# Mutational analysis of a minibinder against a Prevotella adenylyltransferase

The binder covered a surface of loops and helices, mixing charged groups with exposed hydrophobic side chains, on a probable nicotinate-nucleotide adenylyltransferase from an unclassified Prevotella. All structures and binding outcomes were computed predictions, not measurements.

Target sequence: MKRTGIFGGSFNPIHNGHITLARQLKERAGLDEVWLMVSPQNPMKQSQDLLNDEARMEMAREAVKDVPGIIASDYEMHLPRPSYTWNTLEALKRDFPDREFVLMIGGDNWDLFNKWYRADDIRKNYEIVVYTRTPVDEGFIDISSTDIRQRIREGRGIRRLVPKAVAELIMKNGYYA

Starting binder, 63 residues: MDLEELFENKDFYYYAVHELKENEMDPEAFIEFIYEETGKIFSYEEVKKLVKEYYESFKEFEQ

Structure prediction before any mutation:
């Protein structure tokens, strides 16, 4: 059974903290792959800061295309809404019966996990890896997509916060301006 | 972690929609719940803004 971590997020945009954390957790949890599961978003949302699904997926794919064992996935984007993580895990299990899926959750989200749809079923049926974002143990974990979007609005640089390819896509397309 | 990143988590977002829209939870009580569960100190105006954005996005669930 191929052990596959599911690292869900909006990735708006993906940044170096996401990639570093995914690589570290892949190794520490003994995973064969980690899928960056780019969550779907309605493009009609009031916030101008959440890019459409295709843009976020393109940035994620470019960010990890040369990172062994880390894969950007649009699988959840093709599932019925609402995009509950329970439904995604069950669909993945049906579509990929040769894989064992491991849910990756940040510590702050873990504090609220018991409020998720079918949380008890997730806990009963799936291995969960909880990770922290502290700089002491994990390096660049303090990077946030929110800070990156704010920097762009203020005309501040984002070099070193995102992969070069992602910075180039943001600049080329005028994302988050 | 900031409050916007918490609200961007889709499973938490759906829980929030359920409580605020369908159960009509008092927004002030929801704000207090967030502070109690996370221990985060967030400005009232930031949380109020995000709760308002949640109400606007509720139109997405009425199909």
């Amino acid at each position: 059974m191929k052990r596959t971590g599911i690292f869900g997020g909006s990735f708006n945009p993906i940044h170096n903290g996401h990639i570093t954390l995914a690589r570290q957790l892949k190794e520490r949890a003994g995973l064969d792959e980690v899928w960056l599961m780019v969550s779907p978003q309605n493009p009609m949302k009031q916030s101008q800061d959440l890019l459409n699904d295709e843009a976020r997926m393109e940035m994620a794919r470019e960010a990890v295309k040369d990172v062994p064992g880390i894969i950007a996935s649009d699988y959840e984007m093709h599932l019925p809404r609402p995009s509950y993580t329970w439904n995604t895990l069950e669909a993945l299990k049906r579509d990929f019966p040769d894989r064992e899926f491991v849910l990756m959750i940040g510590g702050d989200n873990w504090d609220l996990f018991n409020k998720w749809y079918r949380a008890d079923d997730i806990r009963k049926n799936y291995e969960i890896v909880v990770y922290t974002r502290t700089p002491v143990d994990e390096g660049f974990i303090d990077i946030s997509s929110t800070d990156i979007r704010q920097r762009i609005r203020e005309g501040r640089g984002i070099r070193r916060l995102v992969p070069k390819a992602v910075a180039e896509l943001i600049m080329k397309n005028g994302y988050y301006a | 972690m900031d409050l916007e990143e918490l609200f961007e988590n889709k499973d938490f977002y759906y829980y929030a929609v359920h409580e605020l829209k369908e159960n009509e939870m008092d927004p002030e009580a929801f704000i207090e719940f967030i502070y109690e569960e996370t221990g985060k100190i967030f400005s009232y105006e930031e949380v109020k803004k995000l709760v308002k954005e949640y109400y606007e996005s509720f139109k997405e669930f009425e199909q």

Initially, the binder's second helix set Lys10, Asp11 and Tyr14 against target residues Pro82 to Thr85. In its first helix, Glu4 and Glu8 paired with target Arg149. All mutations were made in the binder, each round starting from the current lead.

## Round 1

Carrying Asp2 to Pro and Asp11 to Ser, the binder was predicted to attach far less firmly. No reliable pose emerged. Asp2 had only grazed the target, whereas Asp11 had hydrogen-bonded to target Thr85 and rested against Trp116, contacts that a shorter, neutral serine might not sustain.

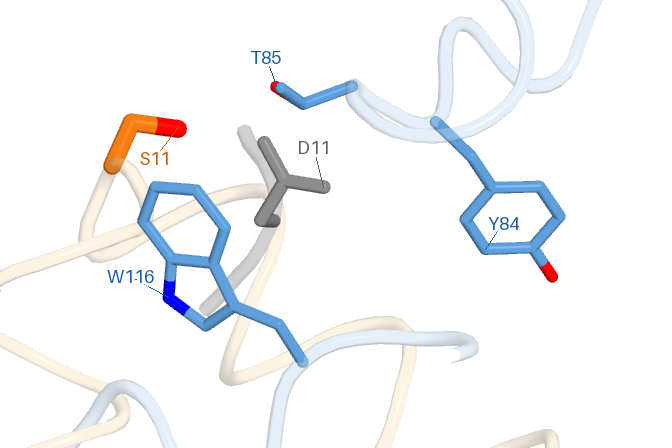
Asp11 (gray) to Ser (orange), overlaid on the earlier pose, with target Tyr84, Thr85 and Trp116 in blue. Dashes in these pictures mark polar contacts in a single prediction; the text follows the consensus of the predictions, so the two can differ.

## Round 2

Given Asn9 to Ile, Tyr14 to Leu and Tyr15 to Asp, predicted binding dropped sharply. The variant could not be placed with confidence. Tyr14 had lain along target Pro82 to Tyr84, Tyr15 against target Lys115, and Asn9 against target Asn109, so lost aromatic packing was one plausible cause.

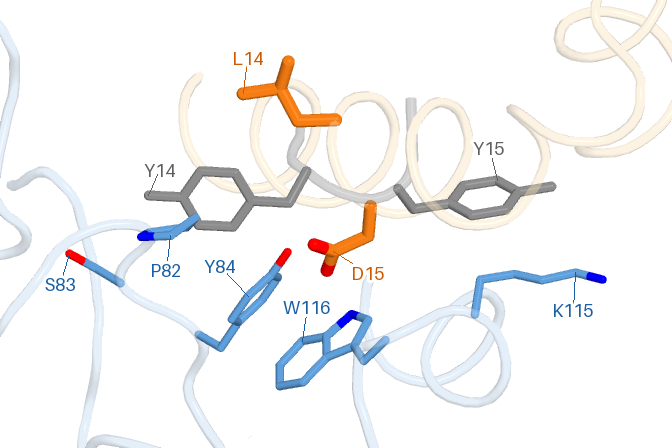
Tyr14 to Leu and Tyr15 to Asp, overlaid on the earlier pose, with target Pro82 to Tyr84 and Lys115.

## Round 3

This round tested Asp2 to Ile and Glu4 to Arg. The pair badly hurt predicted binding and left the pose uncertain. Glu4 had formed a salt bridge with target Arg149, which an arginine would probably repel, although the Asp2 mutation may also have contributed.

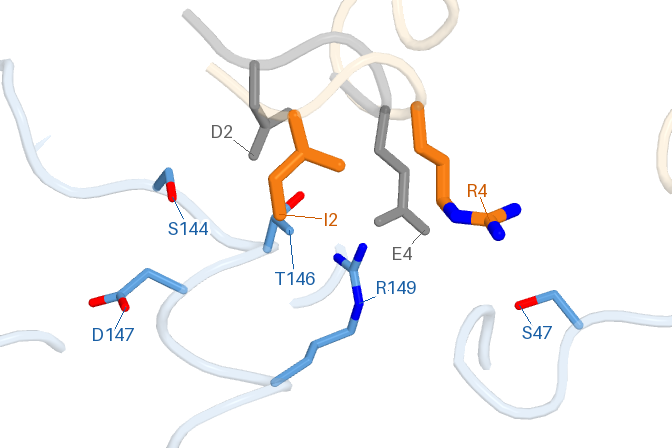
Glu4 to Arg and Asp2 to Ile, overlaid on the earlier pose, with target Ser144, Thr146 and Arg149.

## Round 4

The effect of Tyr13 to Leu and Glu56 to Gln was to improve predicted binding, and this variant became the current lead. In the second helix, Leu13 settled against target Asn42 and Pro43, where tyrosine had made no lasting contact; the smaller side chain may have fitted this loop better. Gln56 stayed off the interface. Elsewhere, binder Glu37 gained a salt bridge to target Lys115, while binder Phe33 lost its target contacts.

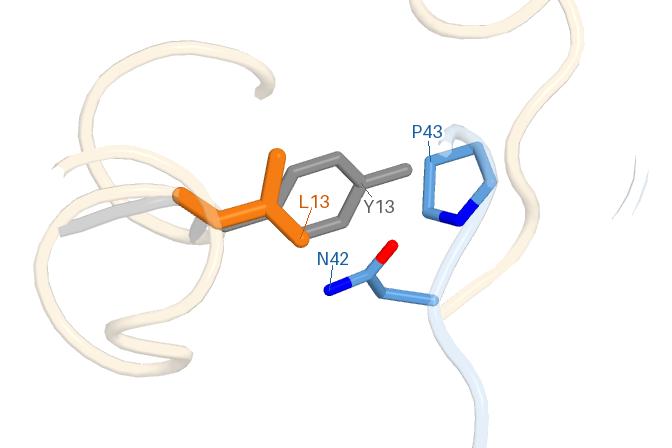
Tyr13 to Leu, with target Asn42 and Pro43.

## Round 5

Prediction placed Glu37 to Asp with Glu62 to Lys far below the current lead. In the third helix, residue 37 exchanged its salt bridge with target Lys115 for contact with Leu112, a poor partner for a carboxylate. Residue 62 engaged the target in neither form. The contacts did not establish that either mutation was harmful alone.

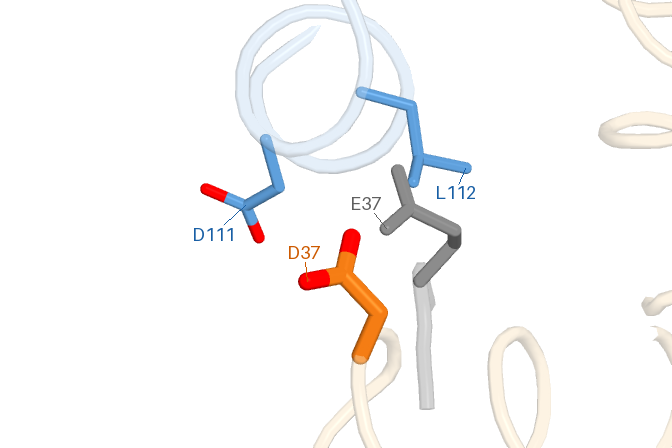
Glu37 to Asp, with the old binder overlaid on the new pose beside target Asp111 and Leu112.

## Round 6

With Asp11 to Tyr and Tyr14 to Thr, the binder was expected to hold much less firmly. No dependable pose was found. A bulky ring at position 11 probably disrupted the hydrogen bonds to target Thr85, and threonine offered little surface to cover target Pro82 to Tyr84.

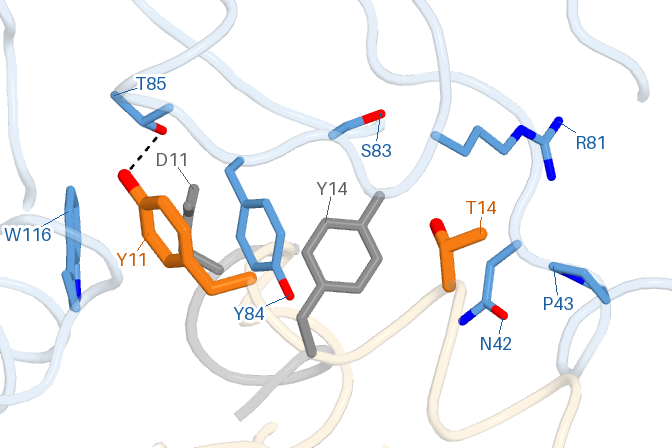
Asp11 to Tyr and Tyr14 to Thr, with target Ser83, Tyr84, Thr85 and Trp116.

## Round 7

Following Asp2 to Phe and Glu8 to Leu, computed binding fell steeply. The binder's placement became uncertain. Asp2 had rested on target Thr146, while Glu8 had contacted target Ser10, Lys45 and Arg149, a polar, basic patch seemingly ill suited to leucine.

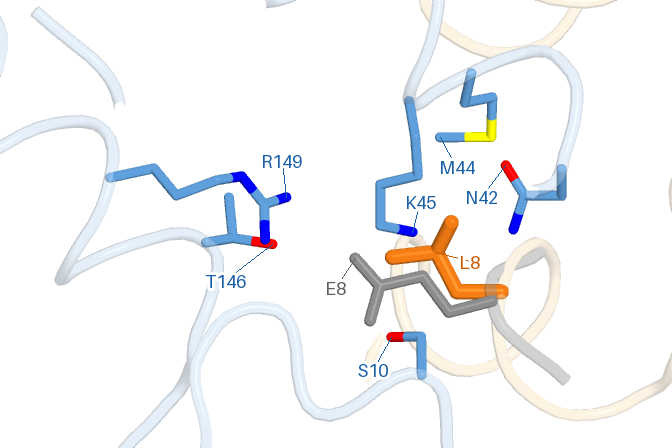
Glu8 to Leu, overlaid on the earlier pose, with target Ser10, Lys45 and Arg149.

## Round 8

Next came Glu8 to Phe, Tyr15 to Arg and Glu37 to Met. Together they greatly weakened predicted binding. Phe8 reached target Met44 and Arg15 hydrogen-bonded to the backbone of target Lys115, but the salt bridges from binder positions 8 and 37 disappeared, as did the bond from binder Tyr14 to target Ser83. The new contacts apparently could not compensate.

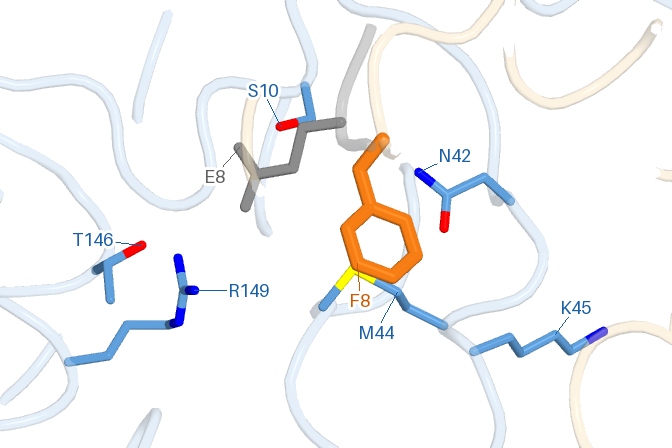
Glu8 to Phe, with target Ser10, Met44, Lys45 and Arg149.

## Round 9

What Leu6 to Ala, Tyr15 to Ala and Gln63 to Leu did was reduce predicted binding. The alanines gave up close packing against target Leu112 and Lys115, respectively, and the terminal Leu63 could not keep glutamine's hydrogen bond to target Tyr84. Looser contact at these sites probably added up.

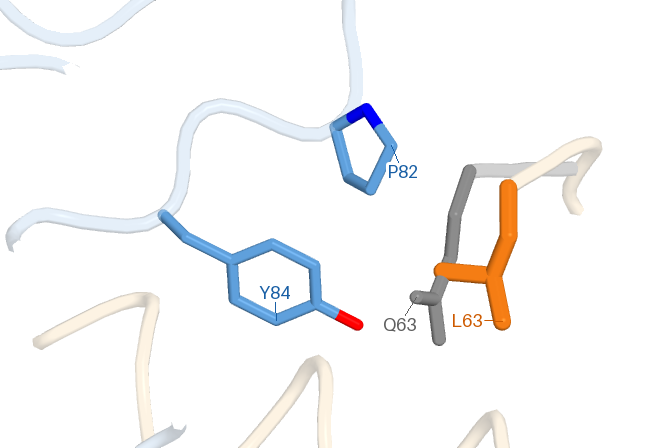
Gln63 to Leu, with target Pro82 and Tyr84.

## Round 10

Modelling ranked Glu62 to Lys with Gln63 to Phe above the current lead, and both were retained. Phe63 lay against target Pro82 without the hydrogen bond to Tyr84, while Lys62 made no stable contact. Aromatic rings stack well on proline, which may explain the gain, although the binder's first helix also picked up contacts.

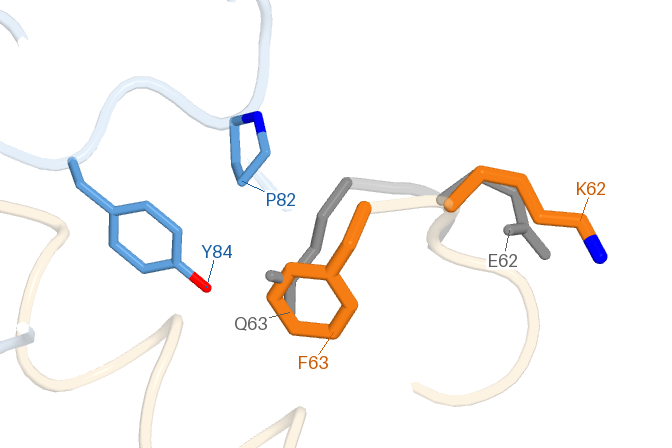
Gln63 to Phe and Glu62 to Lys, with target Pro82 and Tyr84.

## Round 11

Bearing Asn9 to Thr, Ser57 to Gln and Phe58 to Leu, the binder was predicted to attach less firmly. Thr9 gained a hydrogen bond to target Asn109, and Leu58 preserved packing on target Pro43 and Met44. However, residue 57 left target Gln46 and binder Glu4 lost its bridge to target Arg149, perhaps outweighing the gains.

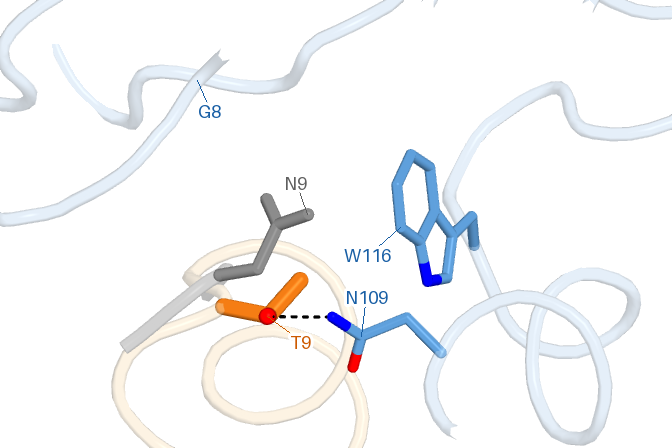
Asn9 to Thr, with target Gly8, Asn109 and Trp116.

## Round 12

Given Phe7 to Trp and Phe61 to Ile, modelled binding dropped markedly. The larger Trp7 lost its packing against target Met44, and residue 61 shifted from target Asn42 and Pro43 to Met44. Binder Glu4 again parted from target Arg149, suggesting a disturbed first helix.

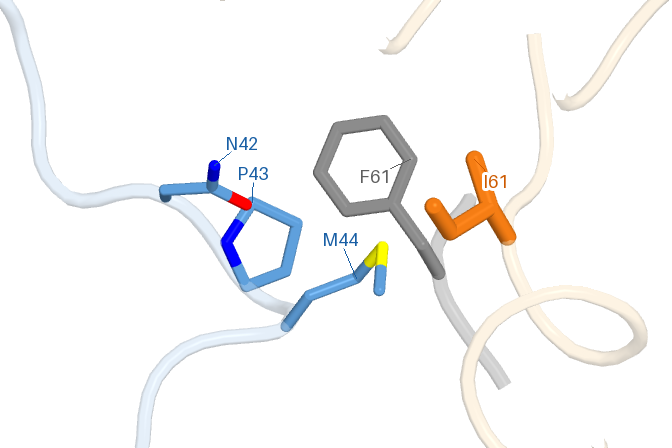
Phe61 to Ile, with target Asn42, Pro43 and Met44.

## Round 13

This round examined Asn9 to Tyr and Asp11 to Asn. They severely impaired predicted binding, leaving no credible pose. Asparagine nearly matches aspartate in shape, so the carboxylate may have mattered at target Thr85, but Tyr9 could equally have crowded target Asn109.

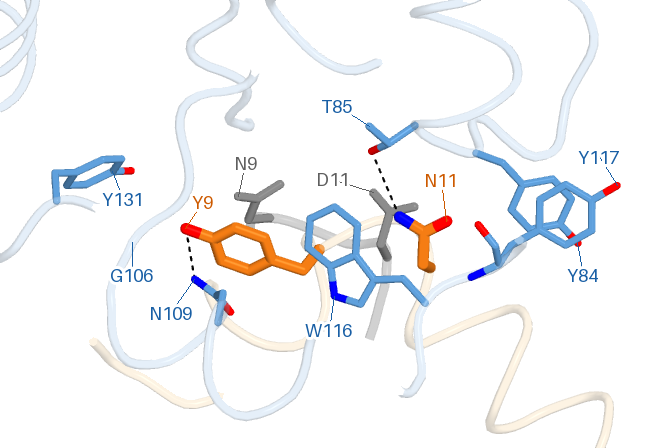
Asp11 to Asn and Asn9 to Tyr, with target Thr85, Asn109 and Trp116.

## Round 14

The effect of Asn23 to Lys, Glu37 to Asp and Leu50 to Tyr was to strengthen predicted binding, making this the current lead. Lys23 stayed off the interface, Tyr50 in the fourth helix brushed target Met44, and binder Asn9 gained a hydrogen bond to target Asn109. These small changes did not clearly explain the gain. Unlike in round 5, Asp37 kept the salt bridge to target Lys115, suggesting that its effect depended on the surrounding sequence.

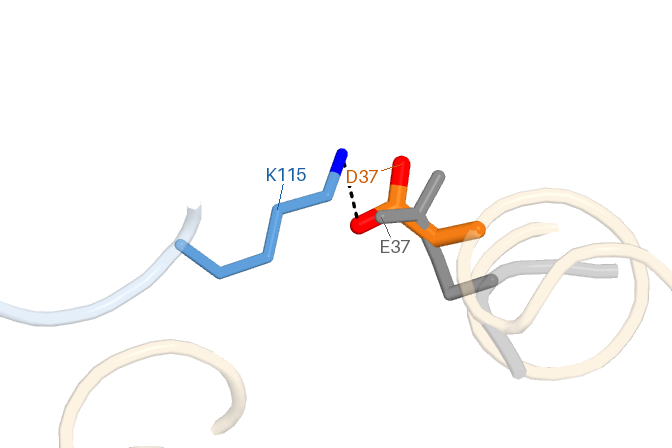
Glu37 to Asp, with target Lys115.

## Round 15

Prediction put Ile41 to Met with Tyr44 to Lys about level with the current lead, and neither was kept. Met41 reached from a loop to target Leu112, while residue 44 remained out of contact. Binder Glu8 lost its bridge to target Arg149, possibly offsetting the new packing.

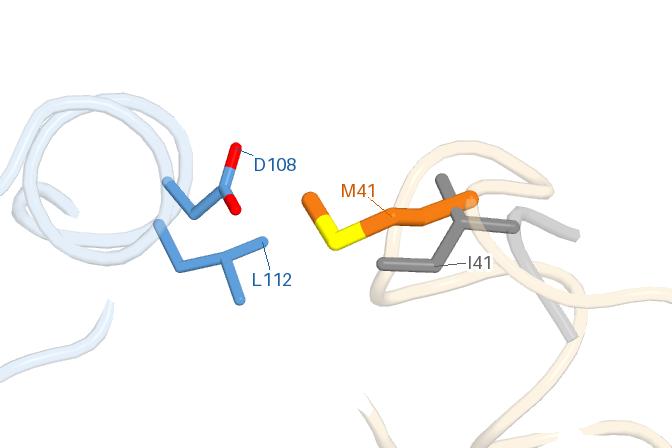
Ile41 to Met, with target Asp108 and Leu112.

## Round 16

Carrying Glu4 to Trp, Tyr14 to Trp and Asp37 to Met, the binder was expected to attach far less firmly. Replacing the acids removed their salt bridges to target Lys45, Arg149 and Lys115. Trp14 still covered target Pro82 to Tyr84 but lacked the hydrogen bond to the Ser83 backbone. Hydrophobic bulk seemed a poor substitute for these polar contacts.

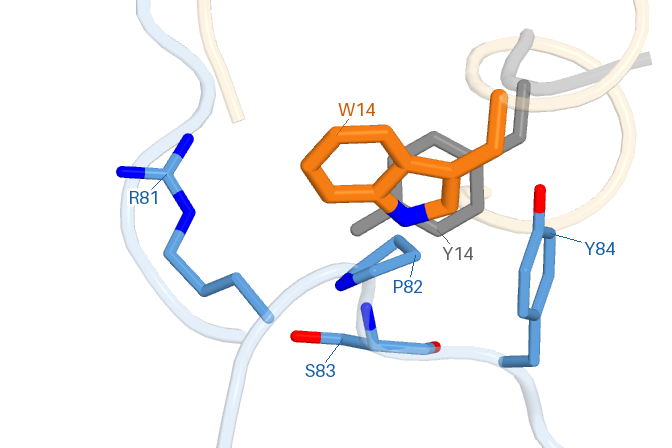
Tyr14 to Trp, with target Arg81 to Tyr84.

## The final design and what the target favored

The best design came from round 14 and was predicted to bind far better than the start. It carried Tyr13 to Leu, Asn23 to Lys, Glu37 to Asp, Leu50 to Tyr, Glu56 to Gln, Glu62 to Lys and Gln63 to Phe.

Final binder: MDLEELFENKDFLYYAVHELKEKEMDPEAFIEFIYEDTGKIFSYEEVKKYVKEYYQSFKEFKF

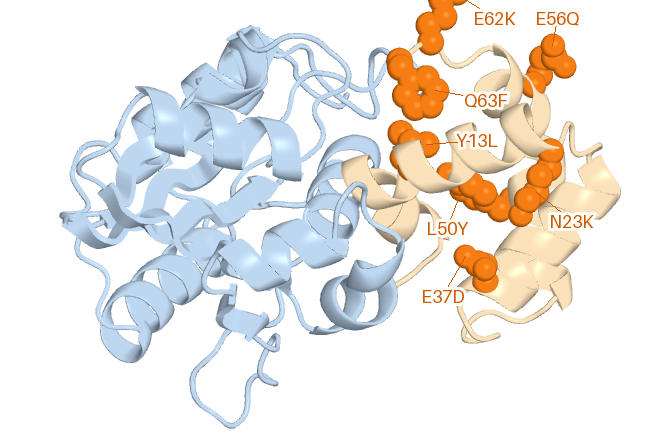
The final complex, with the target pale blue, the binder pale orange and side chains that differ from the start as orange spheres.

Because mutations always came in groups, preferences at single positions remained inferences. The predictions favored a second helix with Asp11 bonded to target Thr85, Tyr14 along target Pro82 to Tyr84, and Tyr15 against target Lys115. Binder Lys10, never varied, paired with target Glu76. They also favored acids facing basic residues: binder Glu4 and Glu8 near target Lys45 and Arg149, and an acid at position 37 able to reach target Lys115.

Hydrophobic side chains appeared best suited to the target's proline-containing loops, with binder Leu13, Phe58 and Phe61 around target Pro43 and Met44, and binder Phe63 on target Pro82. The predictions argued against replacing binder Asp11 or Tyr14, or trading interface acids for hydrophobic or basic residues. Variants altering binder Asp2, Asn9 or Tyr15 also consistently lost predicted binding, so these too appeared best left unchanged.